# An antibody Fv against a TrkA family protein

The starting design is an antibody Fv that sits against a largely helical face of a TrkA family protein from Eubacteriales. The target sequence may be a single domain of that protein.

Target: MKIGIAGGREEADYLIGLLMKDKHRLIVINDDRTYCEHLAAEYDKISVVYGNPGSEEVLSDAGIRGADVMIALSGKDADNLEICQMAKQMFSVRKTVCMVKNPGNVEIFKELGIDQVISPVHILAQYLTQSS

Starting design: VH: DVQLQESGPSLVKPSQTLSLTCSVTGDSITSRAWSWIRKFPGNRLEYMGFVVDEEILGYNPSLKSRISITRDTSKNQYYLDLNSVTTEDTATYYCANYRLVYWGQGTLVTVSA VL: DIVLTQSPATLSVTPGNSVSLSCRASQSIGNDLHWYQQKSHESPRLLIKYATTLQSGIPSRFSGSGSGTDFTLSINSVETEDFGMYFCQQSFSLILTFGGGTKLEIK

Predicted structure:
Amino acid sequence: MKIGIAGGREEADYLIGLLMKDKHRLIVINDDRTYCEHLAAEYDKISVVYGNPGSEEVLSDAGIRGADVMIALSGKDADNLEICQMAKQMFSVRKTVCMVKNPGNVEIFKELGIDQVISPVHILAQYLTQSS
Amino acid sequence: DVQLQESGPSLVKPSQTLSLTCSVTGDSITSRAWSWIRKFPGNRLEYMGFVVDEEILGYNPSLKSRISITRDTSKNQYYLDLNSVTTEDTATYYCANYRLVYWGQGTLVTVSA
Amino acid sequence: DIVLTQSPATLSVTPGNSVSLSCRASQSIGNDLHWYQQKSHESPRLLIKYATTLQSGIPSRFSGSGSGTDFTLSINSVETEDFGMYFCQQSFSLILTFGGGTKLEIK
């Protein structure tokens, strides 16, 4: 699959490592210059783009058009919504996935058209209440 | 049973601000995104915008900076403010959830001198 | 801006006959197209969601088809309660838009 990964740091790093075990084309967009340099040095077969993943110009330059998935991992829910909508509406990305900090936004972001919405806190709470 | 009801003035003078309230019952206003829509004479529908909270909202570009959509979670209400109205803003105004499944009955607002 | 163009503007039909209403999008919107009915003095009612999925409580004589840019609402054996306005609406963008509508009237 062709997969865009927008923002994040530790969560992005772990995800990239797992996805590199399969035959995917990864395009990583991140506004942390040092992290981008680290990724470019560590991985020969991923595309790393330094820039704001909420910028239309940055996403265009990253070549995410027609990607199978965009995964938004930035620290702000509003930014992740904008990244996913831009990927869908302007770049014809087929599936959008985002992480949200506010678990109340899981169902709301699904209503707004995000294909999959992940809240680590929401998932943890579900396991704790089910496993008691 | 989610129910929505618009309230506000039926007559507004040109250059004033049109202010409407949507009262929501049967669901918490914090559980959804909420919309305003209007229907002009001649049966044209226009989506005006939506609100989730003060950071997550969106407005129809045709309304530019004239529109504001806000909410009050303690009253379970959300609001439309449309500034600097003209006779072209005469329409029936509807509140609805973002997915446009639950609608209010609509309220006719006439902009006239 | 995603523009939805509905045709025809007015459709006259004798009850019992079948009709099809067209909606064309200015760009591909996948299946993010929905159909509404609005009768006089009523709020719009969702008929079809995501191009083809019948909303709960809507009679099976209504059906939707299409994807991408060309969409059709079909009404098999029109009944007298079906007359009114029909609108398509897209949800591909965050700011939703409606088509101009088709008026279905008795012939």

All structures and binding effects described here come from calculation, not experiment. Heavy chain (HC) and light chain (LC) residues are numbered sequentially along each chain, and residues without a chain label belong to the target.

CDR-H2 covers a nonpolar patch, with HC Phe50 on Leu112, HC Val52 on Ile108, and HC Ile56 on Ala78 and Phe109. Glu111 makes a backbone hydrogen bond with HC Ala33 and lies against HC Tyr98 and HC Arg99. LC Asp32 forms a salt bridge with Lys88, LC Phe92 rests on Lys88 and Gln89, and LC Leu94 meets Leu81, Gln85 and Leu112. Each round mutates the working design, the best so far, and is judged against it.

## Round 1: HC Ala33Tyr + HC Tyr98Gln

HC Ala33 in CDR-H1 hydrogen-bonds to Glu111 through the backbone, and HC Tyr98 in CDR-H3 lies against Glu111 and Leu112. Predicted affinity falls steeply, and no reliable pose emerges. Crowding at HC 33 or loss of the ring at HC 98 could be responsible.

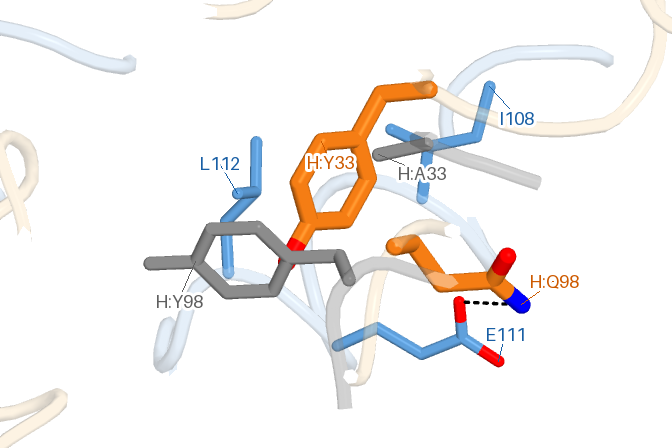
HC Ala33Tyr + HC Tyr98Gln near Ile108, Glu111 and Leu112, with old side chains in gray, new ones in orange and target residues in blue. In every panel, a dashed line is a polar contact in that particular model; the text follows the consensus of the predictions, so the two can differ.

## Round 2: HC Arg32Glu + HC Tyr98Pro

HC Arg32 only grazes Ile108 and Glu111, while HC Tyr98 leans on Glu111 and Leu112. The pair is far inferior by the score, and its placement is uncertain. The new glutamate may repel Glu111, while proline removes the ring and constrains the loop.

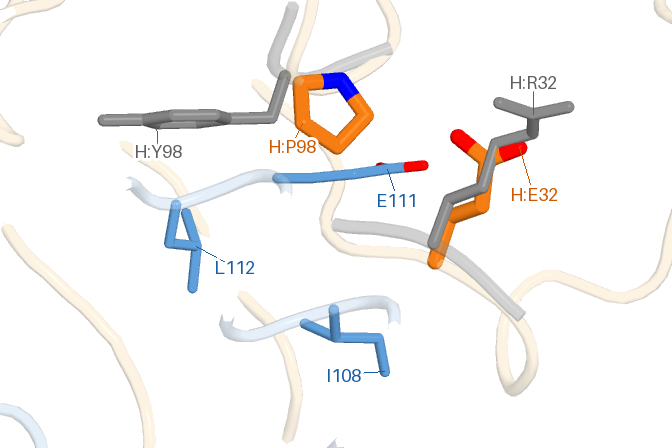
HC Arg32Glu + HC Tyr98Pro with Ile108, Glu111 and Leu112.

## Round 3: HC Arg99Asp

HC Arg99 in CDR-H3 rests against Glu111. With aspartate there, predicted affinity drops sharply and the Fv has no well-defined position. Repulsion between neighbouring carboxylates is a plausible cause.

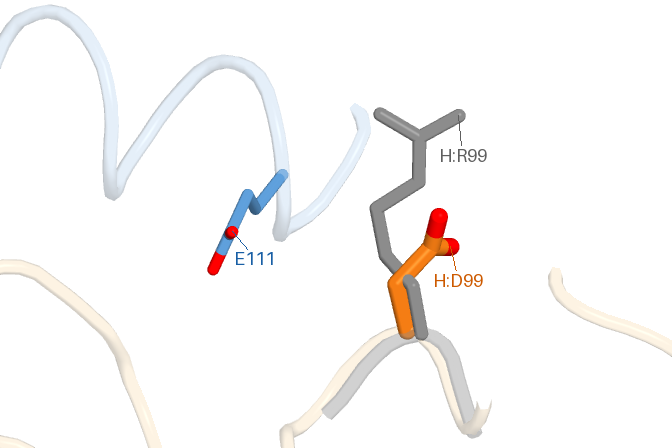
HC Arg99Asp beside Glu111, overlaid on the earlier design's pose.

## Round 4: HC Ile56Tyr + LC Leu94Ser

HC Ile56 covers Ala78 and Phe109, and LC Leu94 in CDR-L3 touches Leu81, Gln85 and Leu112. By the score this variant is much inferior, with no trustworthy pose. Both mutations disturb nonpolar contacts, one by adding a bulky ring and the other by removing most of a side chain.

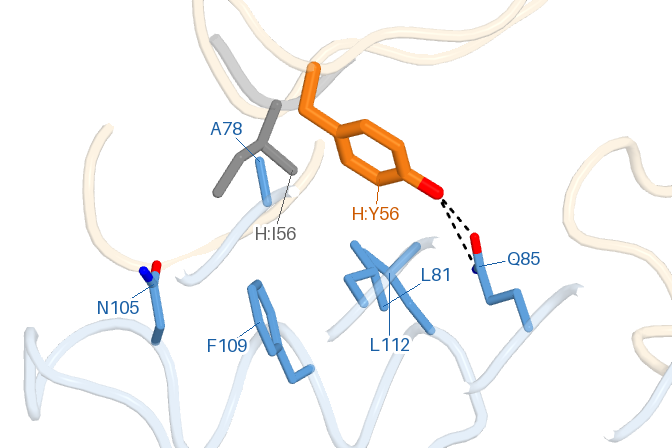
HC Ile56Tyr among target residues including Ala78, Asn105 and Phe109.

## Round 5: LC Phe92Trp

LC Phe92 in CDR-L3 lies across Lys88 and Gln89. This mutation brings a large fall in predicted affinity and leaves the binding mode unresolved. The indole may be too large for the space beside this helix.

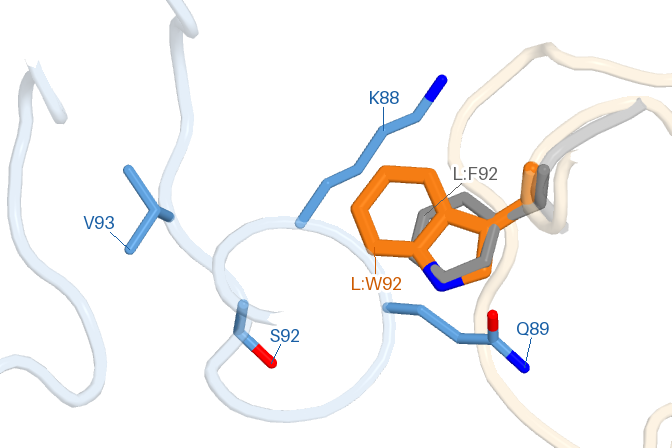
LC Phe92Trp near Lys88 and Gln89, superimposed on the earlier design's pose.

## Round 6: HC Val52Met + LC Gln27Ser

HC Val52 sits on Ile108, whereas LC Gln27 in CDR-L1 just brushes Gln89. The result is far inferior by the score and cannot be placed with confidence. Methionine may fit less neatly than compact valine, although the LC mutation could also contribute.

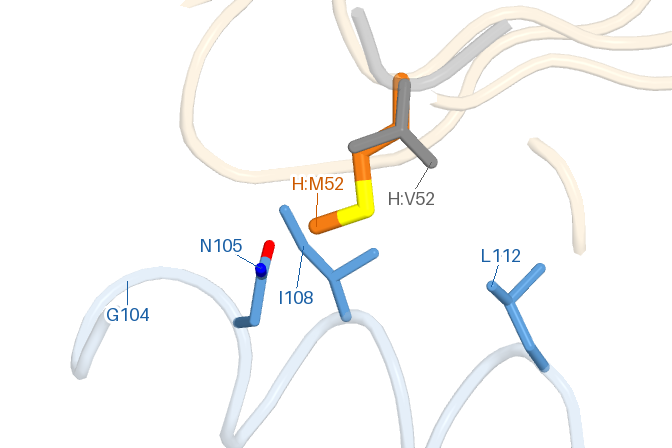
HC Val52Met near Asn105, Ile108 and Leu112, overlaid on the earlier design's pose.

## Round 7: LC Phe92Tyr + LC Ser93Asn

LC Phe92 contacts Lys88 and Gln89, and its neighbour LC Ser93 lightly touches Gln85 and Gln89. Predicted affinity again falls a long way, without a dependable pose. Both replacements are slightly larger, so tight space is a possible explanation.

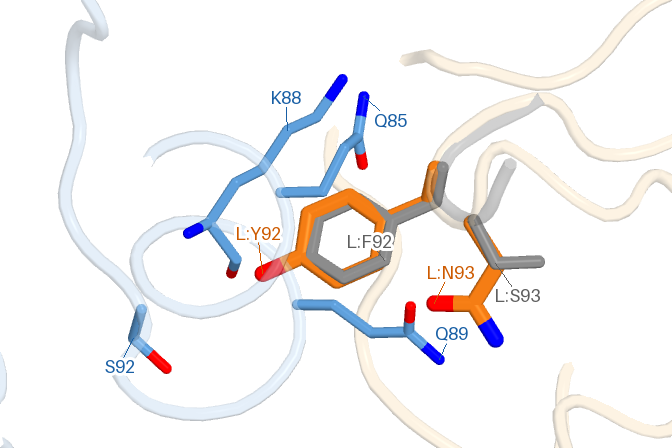
LC Phe92Tyr + LC Ser93Asn with Gln85, Lys88 and Gln89, superimposed on the earlier design's pose.

## Round 8: HC Arg99Leu

The arginine that lies against Glu111 now becomes leucine. The mutant is greatly inferior by the score, and its pose is uncertain. Leucine offers a carboxylate no polar partner, which suggests that avoiding negative charge is not enough here. The starting design is still the working design.

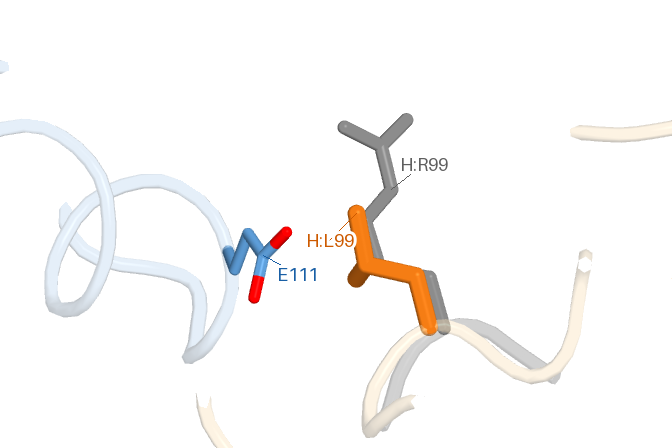
HC Arg99Leu beside Glu111, overlaid on the earlier design's pose.

## Round 9: HC Ser31Lys

HC Ser31 in CDR-H1 makes only glancing contact with Ile108. Predicted affinity rises, and the lysine joins the working design. It touches Ile108 just as lightly, so the contacts do not explain the gain.

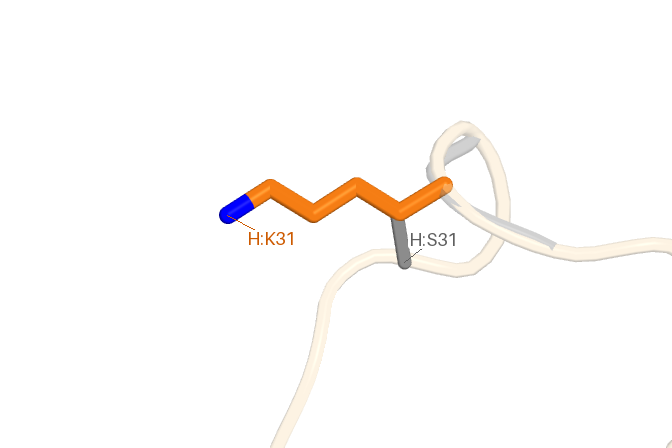
HC Ser31Lys, with no target residue close enough to be drawn.

## Round 10: LC Phe92Tyr + LC Leu94Met

LC Phe92 rests on Lys88 and Gln89, while LC Leu94 reaches Leu81, Gln85 and Leu112. Together the mutations prove far inferior by the score, and the pose shifts. LC Tyr92 stays on Lys88 and makes a backbone hydrogen bond with Gln89. LC Met94 keeps Leu81 and Gln85 but loses Leu112. That loss and the displacement may outweigh the new bond.

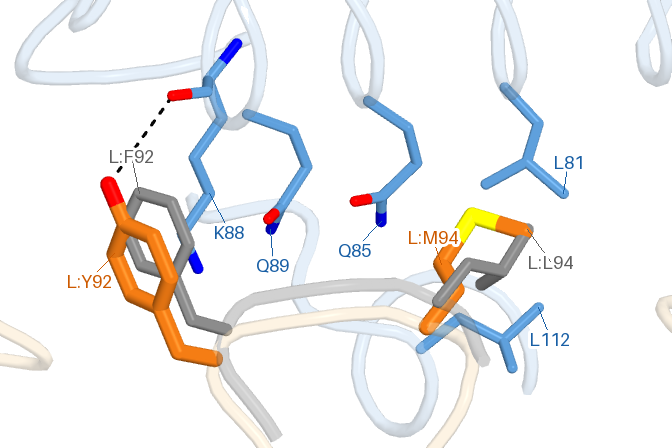
LC Phe92Tyr + LC Leu94Met with Leu81, Gln85, Lys88, Gln89 and Leu112.

## Round 11: HC Arg99Ser + LC Asp32Tyr

HC Arg99 lies against Glu111, and LC Asp32 in CDR-L1 forms the salt bridge with Lys88. The pair is superior by the score, and both mutations are carried forward.

LC Tyr32 lies along Lys88 and hydrogen-bonds to Asp115, in a target loop, while HC Ser99 only skims Glu111. A ring against the lysine's long aliphatic chain may compensate for the exposed ion pair. Serine, unlike aspartate or leucine, is both neutral and polar, which may make it tolerable beside Glu111. Neither mutation is tested alone, so the credit cannot be divided.

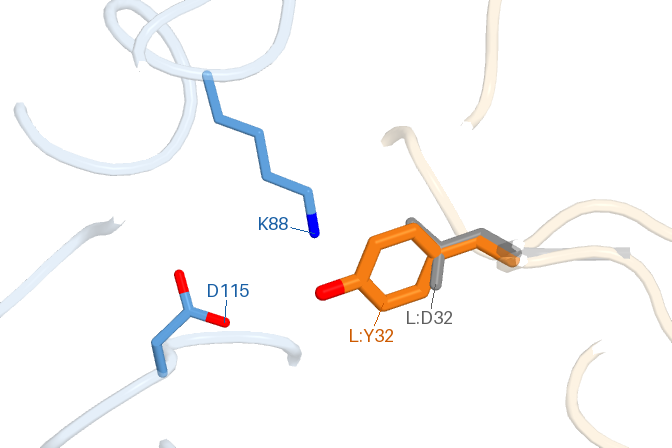
LC Asp32Tyr with Lys88 and Asp115.

## Round 12: LC Leu94Phe

In the current working design, LC Leu94 contacts Gln85 and Leu112. Predicted affinity falls with phenylalanine, so leucine stays. The ring keeps Gln85 but loses Leu112, suggesting that in these surroundings it cannot settle onto the nonpolar patch.

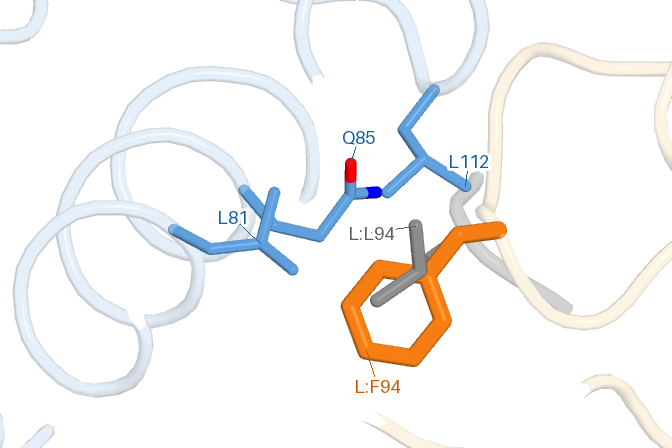
LC Leu94Phe near Leu81, Gln85 and Leu112.

## Round 13: HC Gly58Tyr + LC Phe92Leu + LC Leu94Phe

HC Gly58 in CDR-H2 has no steady contact with the target. LC Phe92 lies on Lys88 and Gln89, and LC Leu94 on Gln85 and Leu112. Predicted affinity rises, and all three mutations enter the working design.

HC Tyr58 hydrogen-bonds to Glu82. LC Leu92 keeps Lys88 and Gln89 and adds a backbone hydrogen bond with Gln85, while LC Phe94 now covers Leu81, Gln85 and Leu112. Elsewhere, HC Ala33 gains contact with Leu112 and HC Asn97 hydrogen-bonds to Glu111.

Since LC Leu94Phe is inferior by the score on its own, the gain depends on one or both of its companions. Perhaps the smaller residue at LC 92 lets the loop sit closer, or the new tyrosine steadies the arrangement.

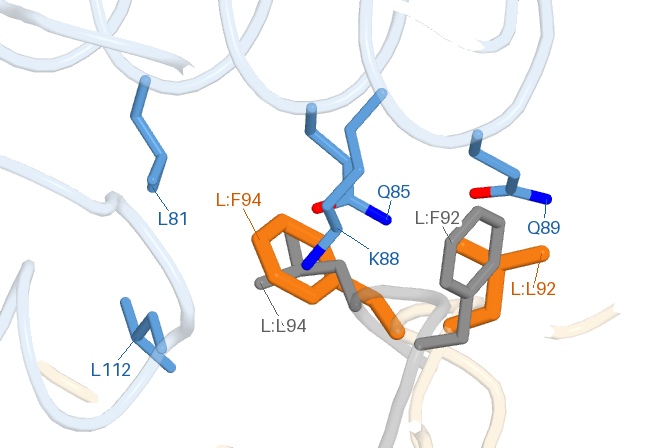
LC Phe92Leu + LC Leu94Phe with Leu81, Gln85, Lys88, Gln89 and Leu112.

## Round 14: HC Ala33Met + HC Phe50Trp

HC Ala33 and HC Phe50 both touch Leu112, and the alanine retains its backbone hydrogen bond with Glu111. The variant is far inferior by the score and yields no convincing pose. Enlarging two side chains against the same leucine probably overfills the space.

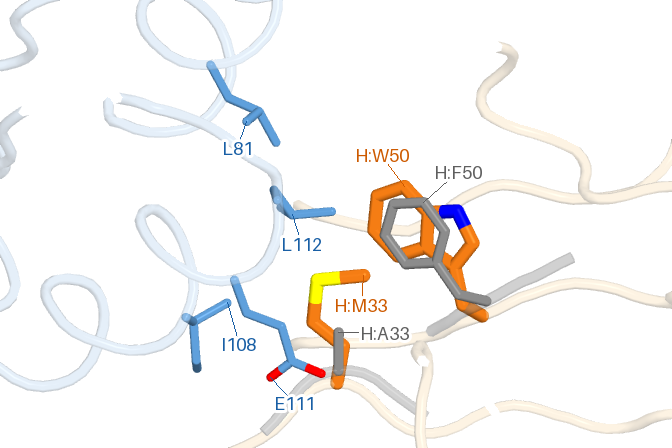
HC Ala33Met + HC Phe50Trp near Leu81, Ile108, Glu111 and Leu112.

## Round 15: HC Ile56Tyr

HC Ile56, still on Ala78 and Phe109, is this time mutated alone. The fall in predicted affinity is large. The tyrosine finds no steady contact, and HC Ala33 loses Leu112. The ring apparently cannot fill the isoleucine's niche, which may also account for part of the loss in round 4.

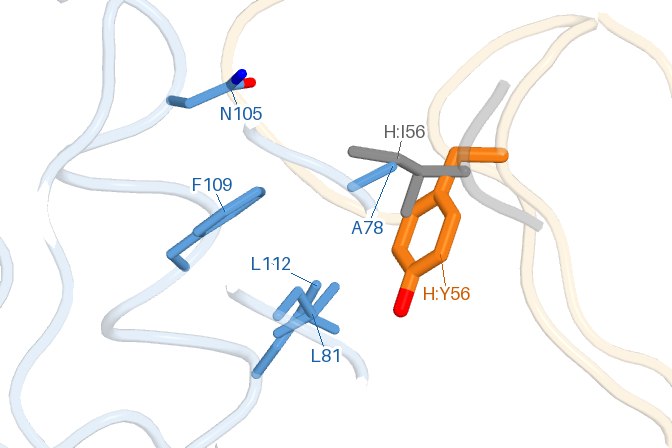
HC Ile56Tyr with Ala78, Leu81, Asn105, Phe109 and Leu112.

## Round 16: HC Phe50Ile + HC Val52Leu + LC Phe94Tyr

HC Phe50 contacts Leu112, HC Val52 contacts Ile108, and LC Phe94 spans Leu81, Gln85 and Leu112. The combination is much inferior by the score, with no secure pose. Each change looks conservative, but together they reshape the surface facing the nonpolar patch and bring a hydroxyl toward it, any of which could spoil the fit.

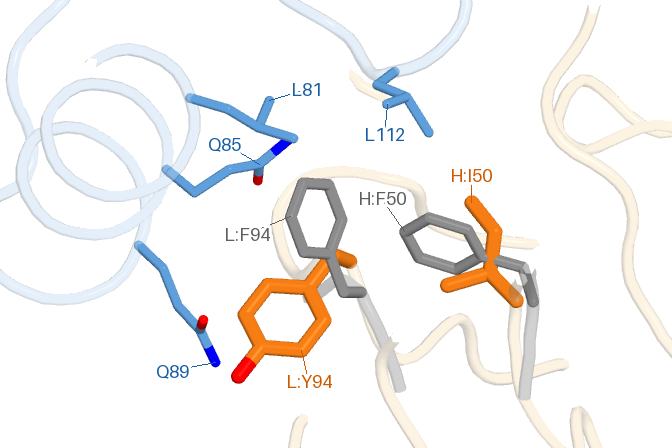
HC Phe50Ile + LC Phe94Tyr near Leu81, Gln85, Gln89 and Leu112.

## The final design

The best design is the one from round 13, which is far superior to the start by the score. It carries HC Ser31Lys + HC Gly58Tyr + HC Arg99Ser + LC Asp32Tyr + LC Phe92Leu + LC Leu94Phe.

Final design: VH: DVQLQESGPSLVKPSQTLSLTCSVTGDSITKRAWSWIRKFPGNRLEYMGFVVDEEILYYNPSLKSRISITRDTSKNQYYLDLNSVTTEDTATYYCANYSLVYWGQGTLVTVSA VL: DIVLTQSPATLSVTPGNSVSLSCRASQSIGNYLHWYQQKSHESPRLLIKYATTLQSGIPSRFSGSGSGTDFTLSINSVETEDFGMYFCQQSLSFILTFGGGTKLEIK

Its interface is predicted with confidence. In this model HC Ser99 hydrogen-bonds to Glu111 through both backbone and side chain, and LC Ser93 hydrogen-bonds to Gln89. LC Tyr32 remains on Lys88, but the bond to Asp115 seen in round 11 does not persist.

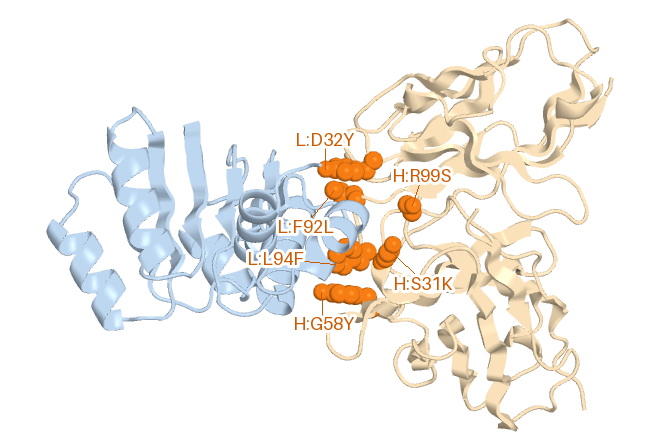
The final complex, with the target in pale blue, the binder in pale orange and side chains that differ from the start as orange spheres.

## What this target wants from a binder

The predictions favor closely fitted nonpolar side chains over the target's hydrophobic patch. HC Ala33, HC Phe50, HC Tyr98 and LC Phe94 surround Leu112, with LC Phe94 also covering Leu81. Compact, branched HC Val52 and HC Ile56 meet Ile108, Ala78 and Phe109.

Around this patch, the favored design uses neutral hydrogen-bonding partners: HC Asn97, HC Ser99 and the HC Ala33 backbone for Glu111, HC Tyr58 for Glu82, and LC Ser93 for Gln89. Lys88 is met by LC Tyr32 and LC Leu92, without the original salt bridge. The residues at HC 58, HC 99, LC 32, LC 92 and LC 94 are favored as parts of combinations, and only lysine at HC 31 shows a predicted benefit alone.

The clearest changes to avoid, each disfavored singly, are tyrosine at HC 56, tryptophan at LC 92, and aspartate or leucine at HC 99. Phenylalanine at LC 94 is also disfavored without its companion mutations. Enlarging HC 33 or HC 52, replacing the rings at HC 50 or HC 98, and placing tyrosine at LC 92 all accompany large predicted losses, though always alongside other mutations.